# Mutating a minibinder against Doc toxin

The target is Doc toxin (death on curing protein) from a hydrothermal vent metagenome.

Target sequence: MKKYIVEILDNAIVEIENITDYIAEDSVTNALNWYEDITEKIRSLDSMPERCPIADENPYFDFEVHCLLVSDYRVLYRINGNKVEILHIKHPRMNR

Starting minibinder: EEEEEEEEEEEEEVRENLSAFRRIFRRVEEGEFTREEVEELFRSGIMRRILRSLLPRFDDPLHRILLRLVQRAERRMLEVLEEEQ

Computed backbone of the complex, before any changes:
Amino acid sequence: MKKYIVEILDNAIVEIENITDYIAEDSVTNALNWYEDITEKIRSLDSMPERCPIADENPYFDFEVHCLLVSDYRVLYRINGNKVEILHIKHPRMNR
Amino acid sequence: EEEEEEEEEEEEEVRENLSAFRRIFRRVEEGEFTREEVEELFRSGIMRRILRSLLPRFDDPLHRILLRLVQRAERRMLEVLEEEQ
């Protein structure tokens, strides 16, 4: 049973904070639910992280980037040895 | 010795406390709460237990975000109670 170390990089942390603030302006309950869901799904990448498809953004990176969908949000990550590095959390409306 | 079981039990407790908190707070946001329900949430110790679970992980940025959300929820509940007069 292979497990990866899941590490959320600084840019993704800021994005999670911004998304929770955005949601919380309308519903703190929804922000809490989203937070629990996103963290649970990100944590699940400690096993079989290759299961998620290659991100549409992959051509913009020098390495392979995967996309995990969580409640319409796109979690972009790479697999780097025994680590899963969370690079970005993208939301259609917050991106514009 | 049995650190994995202890960590699993602690994570489960956090989920249960957050689940209970979210059920009550959802009612607050929907306007379907009573003052007694909100006061019981604070009296029950649920908020204390959530914070107890989060404080040992204070250095973790994710736990700081969750703490901020809980604090915003507390502020929202206090504001709603004051608006009721």

All structures and binding outcomes here come from computation rather than measurement.

## Round 1: R72N

R72N scores far below the starting design. Arg72, in the binder's fourth helix, forms a salt bridge with the target's Asp21. Asparagine is shorter and uncharged, so it probably cannot replace that interaction, and the variant has no reliable placement on the target. Arg72 stays.

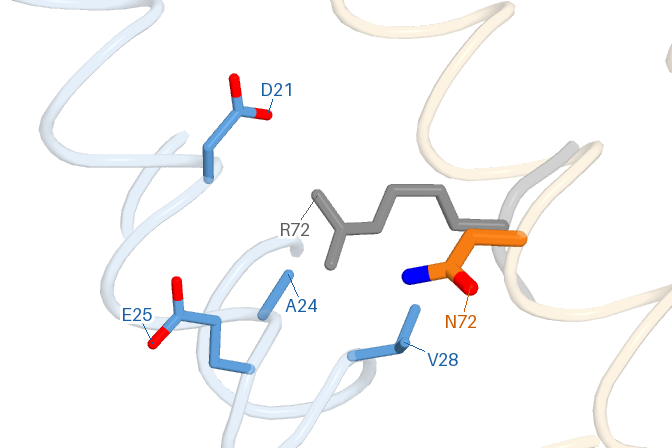
R72N near the target's Asp21, Ala24, Glu25 and Val28, with the old side chain gray, the new one orange and target residues blue. These views use one predicted model apiece and draw its polar contacts as dashes; the description keeps to bonds found in a majority of the models.

## Round 2: L18H and R22K

With L18H and R22K, predicted binding is much weaker. In the binder's first helix, Leu18 grazes the target's Glu36, while Arg22 hydrogen-bonds to its Asn33. The model cannot place the variant confidently, so neither mutation can be singled out. Both are discarded.

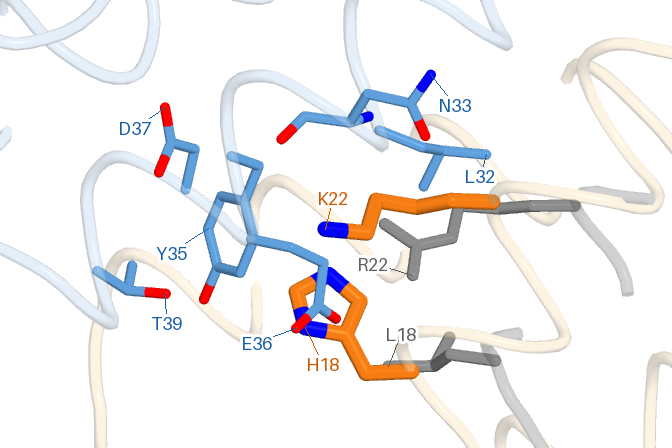
L18H and R22K overlaid on the earlier pose, near the target's Leu32, Asn33, Tyr35, Glu36, Asp37 and Thr39.

## Round 3: F21W

F21W is inferior to the starting design by the score. The binder's Phe21, in the first helix, rests against the target's Leu32. Tryptophan is also aromatic, but its larger ring system may not fit here, and the binding arrangement becomes uncertain. Phenylalanine remains.

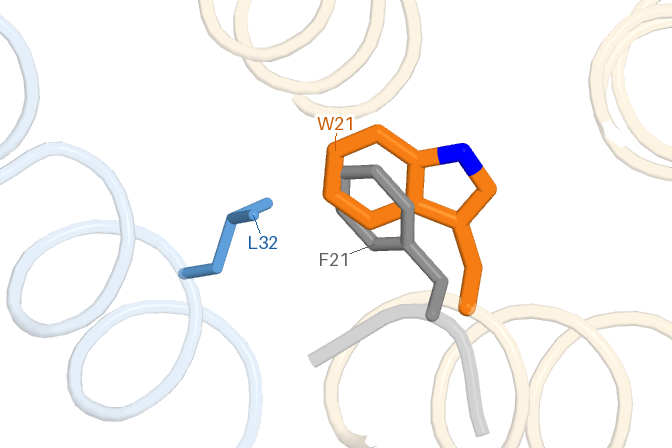
F21W beside the target's Leu32.

## Round 4: R22K and F33W

R22K with F33W scores above the starting design and becomes the best design so far. The binder's Lys22 keeps arginine's hydrogen bond to the target's Asn33, and adds contact with Leu32 and a salt bridge to Glu36. Lysine seems well suited, with a hydrocarbon stem for the leucine and a charged tip for the polar pair.

Binder position 33, in a loop, has no consistent target contact with either ring. Elsewhere, the binder's Arg72 gains a hydrogen bond to the backbone of the target's Ala24, while its Leu69 loses contact with the target's Tyr35. The two mutations share the credit, although this result suggests that L18H was the problem in round 2.

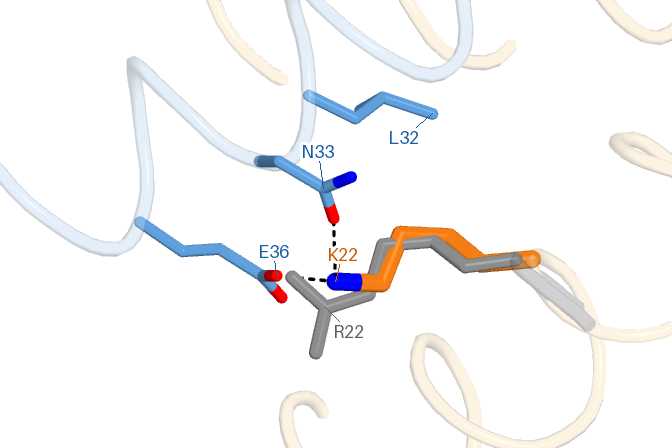
R22K with the target's Leu32, Asn33 and Glu36.

## Round 5: E11R and P61E

Predicted binding is far weaker with E11R and P61E than for the best design so far. The binder's Glu11, in the first helix, has no lasting target contact, but arginine there comes close to the target's Arg43 and may be repelled. In the fourth helix, Glu61 touches the target's Ile13 as proline does, but brings a charge to a nonpolar contact. The binder's Arg72 also loses its hydrogen bond to the target's Ala24. Either mutation could be responsible, and neither is kept.

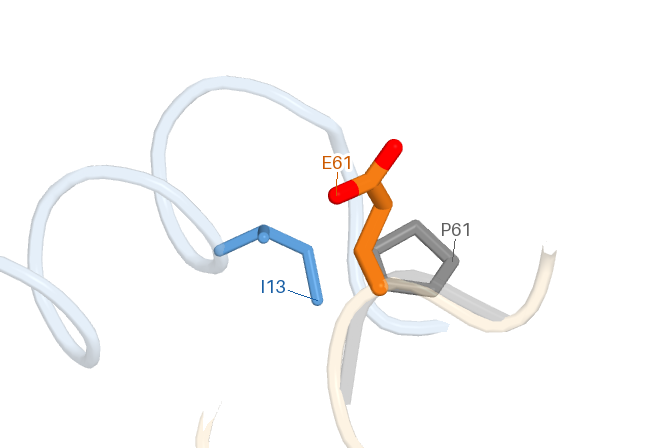
P61E beside the target's Ile13.

## Round 6: I24V

By the score, I24V is superior to the best design so far and is carried forward. It trims a methyl group from a side chain in the binder's first helix. Neither isoleucine nor valine steadily touches the target, so the contacts do not explain the gain.

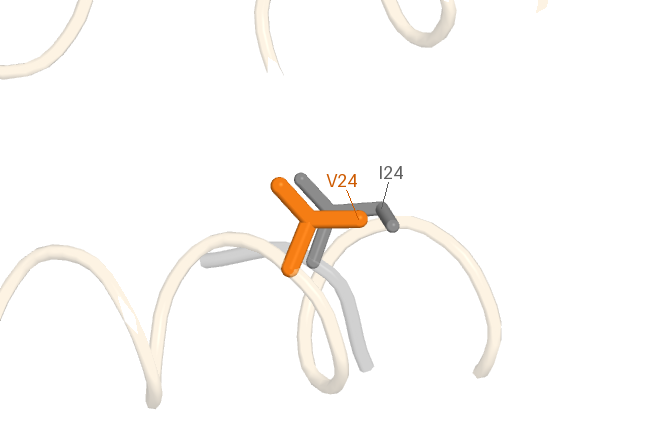
I24V, with no target residue near enough to draw.

## Round 7: K22L and L66I

The pair K22L and L66I scores far below the best design so far, with no trustworthy pose. Leucine cannot reproduce the polar bonds from the binder's Lys22 to the target's Asn33 and Glu36. In the fourth helix, Leu66 lies against the target's Tyr35, and isoleucine, which branches nearer the backbone, may fit differently. Both explanations are plausible, and both mutations are dropped.

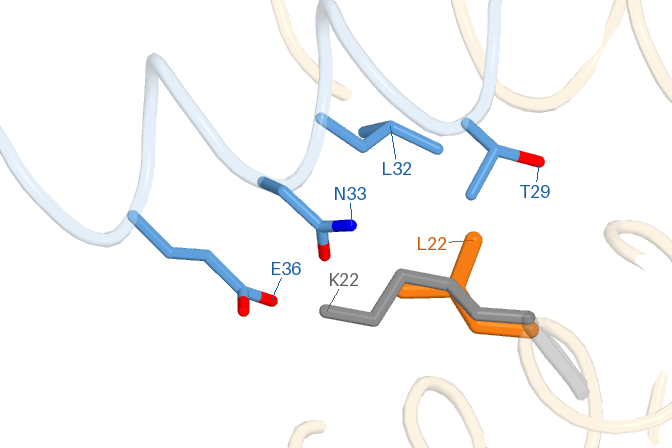
K22L near the target's Thr29, Leu32, Asn33 and Glu36.

## Round 8: E13Q and H63I

E13Q and H63I give stronger predicted binding, making this the best design so far. E13Q removes a charge from the binder's first helix, at a position with no stable target contact before or after. In the fourth helix, nonpolar Ile63 only brushes the target's Tyr35, just as histidine does. The contacts offer no clear reason for the improvement.

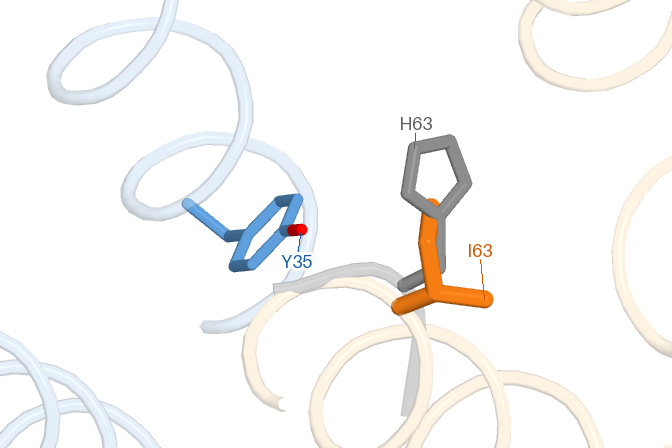
H63I near the target's Tyr35.

## Round 9: I65Y

I65Y is far inferior by the score. The binder's Ile65, in the fourth helix, nestles among the target's Ile16, Glu17, Thr20 and Tyr35. Tyrosine loses Ile16 but reaches Asp21, hydrogen-bonding to that residue and to the backbones of Glu17 and Asp21. Nearby, the binder's Leu62 gains contact with the target's Tyr35, while its Arg68 loses a salt bridge to the target's Glu17.

The new hydrogen bonds apparently do not make up for a compact hydrophobic fit and the lost charge pair. Ile65 stays.

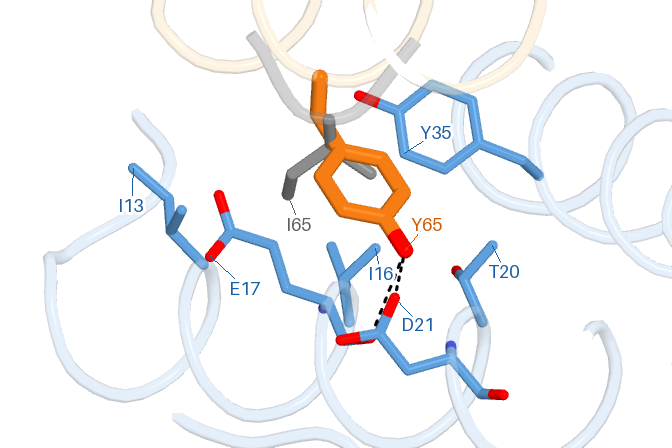
I65Y among the target's Ile13, Ile16, Glu17, Thr20, Asp21 and Tyr35.

## Round 10: V70A and A73R

After V70A and A73R, predicted binding is much weaker and the pose is unresolved. Both positions are in the binder's fourth helix, where Val70 skims the target's Leu32 and Ala73 skims its Val28. Alanine at 70 removes some hydrophobic bulk, while arginine at 73 may crowd the valine with a long, charged side chain. The effects cannot be separated, and neither mutation is retained.

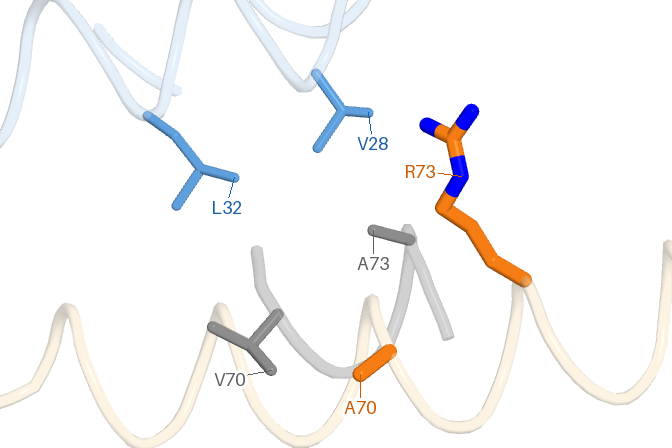
V70A and A73R overlaid on the earlier pose, near the target's Val28 and Leu32.

## Round 11: F25L and A73G

F25L with A73G scores above the best design so far and replaces it. Going into this round, Phe25 in the binder's first helix contacts only the target's Val28, whereas Leu25 meets both Val28 and Thr29. Gly73 remains in marginal contact with Val28, like the alanine before it.

Elsewhere, the binder's Arg26 gains a backbone hydrogen bond with the target's Thr29, and its Arg68 settles against the target's Glu17. The binder's Leu69 exchanges contact with the target's Val28 for Tyr35. Smaller side chains around Val28 may let the helices seat better, though neither mutation is tested alone.

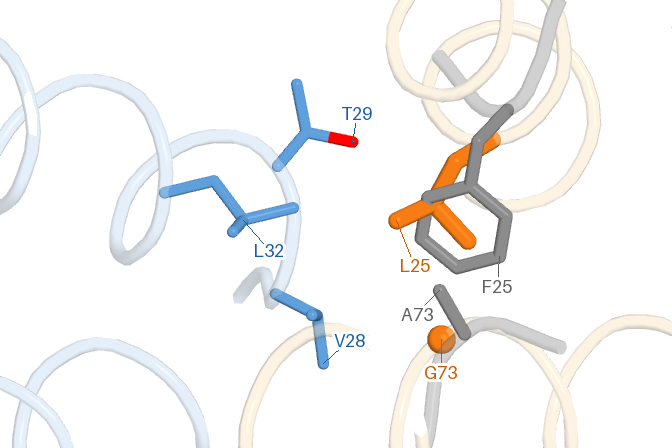
F25L and A73G with the target's Val28, Thr29 and Leu32.

## Round 12: L25V and E29P

Combining L25V and E29P makes predicted binding far weaker, and no convincing complex emerges. Glu29, in the binder's first helix, hydrogen-bonds to the target's Ser27 and Thr29 and to the backbones of Val28 and Thr29. Such exposed backbone groups near the start of a helix are natural partners for a carboxylate. Proline cannot offer these bonds and may distort the binder's helix, while valine may fall short of Leu25's reach to the target's Val28 and Thr29. Both mutations are rejected.

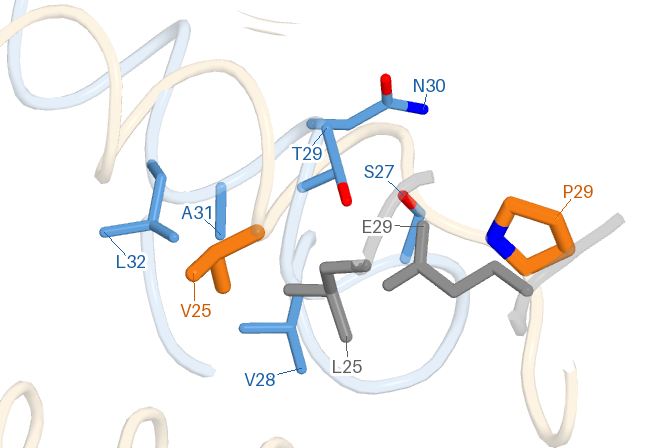
L25V and E29P overlaid on the earlier pose, near the target's Ser27, Val28, Thr29, Asn30, Ala31 and Leu32.

## Round 13: E29W and R72Y

E29W plus R72Y lands far below the best design so far on the score, without a dependable pose. Tryptophan removes the carboxylate that the binder's Glu29 presents to the target's Ser27 to Thr29. The binder's Arg72 now lies along the target's Ala24 and Val28, and tyrosine may lack the flexibility to follow that surface. Either loss could matter, and neither mutation is adopted.

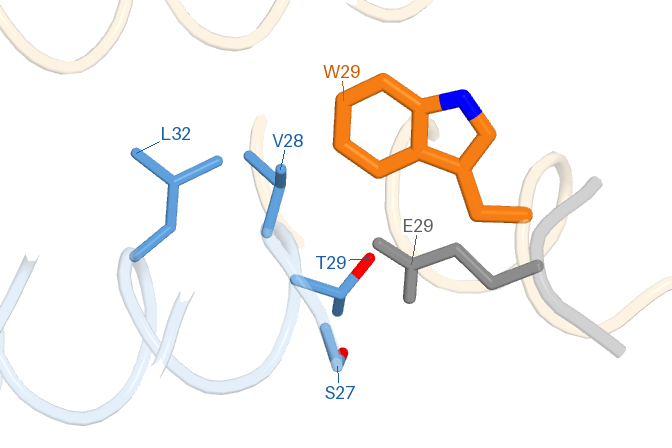
E29W overlaid on the earlier pose, near the target's Ser27, Val28, Thr29 and Leu32.

## Round 14: K22A and R26K

K22A and R26K together are far inferior by the score. The binder's Ala22 gives up lysine's contacts with the target's Leu32, Asn33 and Glu36, leaving only a faint touch on Thr29. One turn along the first helix, Lys26 still leans on the target's Thr29, but lacks both the backbone hydrogen bond there and arginine's hydrogen bond to Asn30. Each mutation removes polar contacts, so both may contribute. Neither is kept.

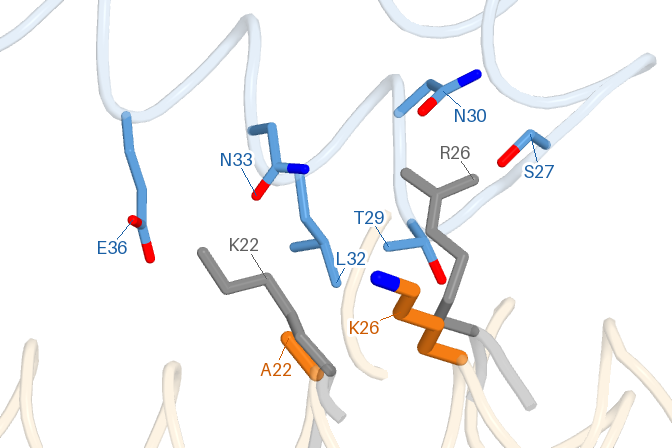
K22A and R26K near the target's Ser27, Thr29, Asn30, Leu32, Asn33 and Glu36.

## Round 15: K22F and L66N

Predicted binding is far weaker with K22F and L66N. The binder's Phe22 reaches the target's Leu32 and Glu36, but forms neither the salt bridge nor the hydrogen bond to Asn33. The binder's Asn66 still touches the target's Tyr35, though a polar amide is probably a poorer partner for that ring than leucine. Touching the same residues seems insufficient when the chemistry changes. Lys22 and Leu66 remain.

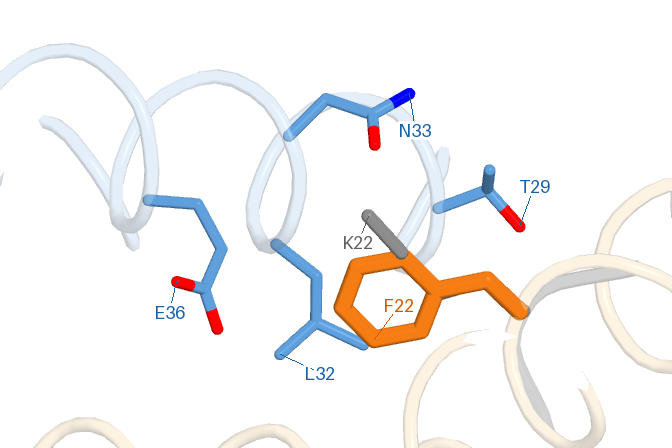
K22F near the target's Thr29, Leu32, Asn33 and Glu36.

## Round 16: R26H

R26H scores about level with the best design so far and is not adopted. The binder's His26 preserves both the packing and the backbone hydrogen bond with the target's Thr29, but loses the hydrogen bond to Asn30. That bond therefore looks dispensable, which suggests that the drop in round 14 has other causes.

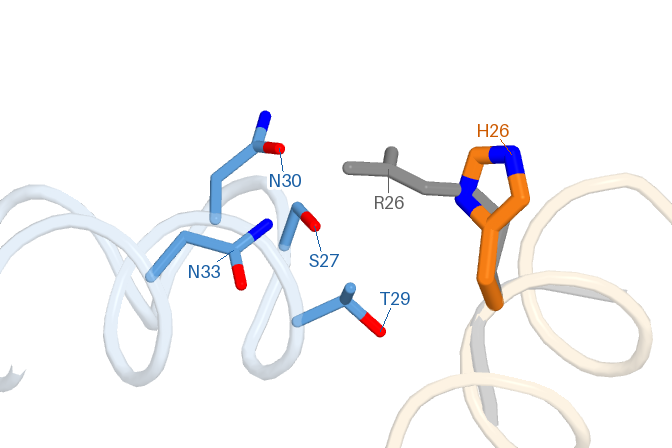
R26H near the target's Ser27, Thr29, Asn30 and Asn33.

## Round 17: V70F

V70F leaves predicted binding essentially unchanged. The binder's Val70 only grazes the target's Leu32, and phenylalanine finds no persistent target contact. The extra bulk appears to add nothing to the interface, so valine stays.

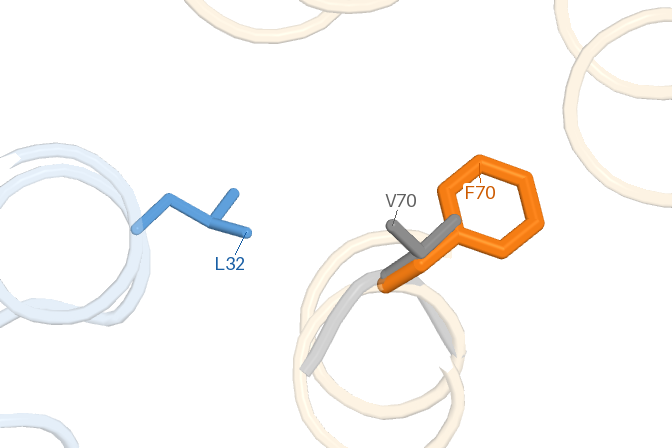
V70F near the target's Leu32.

## The final design and what the target favors

The best overall is the design from round 11, carrying E13Q, R22K, I24V, F25L, F33W, H63I and A73G. It scores far above the starting design, and its interface is predicted with confidence.

Final sequence: EEEEEEEEEEEEQVRENLSAFKRVLRRVEEGEWTREEVEELFRSGIMRRILRSLLPRFDDPLIRILLRLVQRGERRMLEVLEEEQ

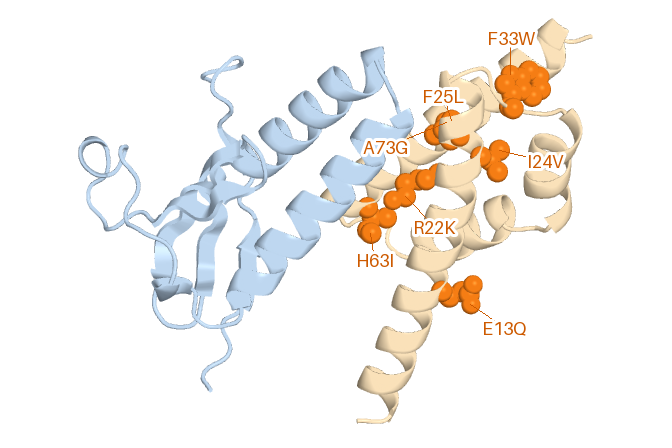
The final complex, with the target pale blue, the binder pale orange and side chains that differ from the start shown as orange spheres.

On the binder's first helix, the predictions favor Phe21 against the target's Leu32, Leu25 against its Val28 and Thr29, and a carboxylate at 29 for its Ser27 to Thr29 stretch. Binder position 22 appears to need a long, positive side chain, with lysine engaging the target's Leu32, Asn33 and Glu36. Position 26 accepts arginine or histidine against the target's Thr29.

On the fourth helix, the predictions favor mostly aliphatic packing. The binder's Pro61 and Leu62 cover the target's Ile13, with Leu62 also reaching Ile8 and Thr39 and making a backbone hydrogen bond with Tyr35. The binder's Ile65, Leu66 and Leu69 gather around that tyrosine, and Leu69 extends to the target's Thr20, Ala31 and Leu32. Arginines complete this face, with the binder's Arg68 pairing with the target's Glu17 and Asp21, and its Arg72 lying along Ala24 and Val28. A small residue appears to suit binder position 73.

The clearest changes to avoid, according to the predictions, are tryptophan at binder position 21, tyrosine at 65 and asparagine at 72. Evidence from paired mutations is less direct, but it argues against removing the charge at binder position 22 or 29, replacing Leu66, or adding charge at 61 or 73. It also discourages histidine at 18 and a positive residue at 11, near the target's Arg43.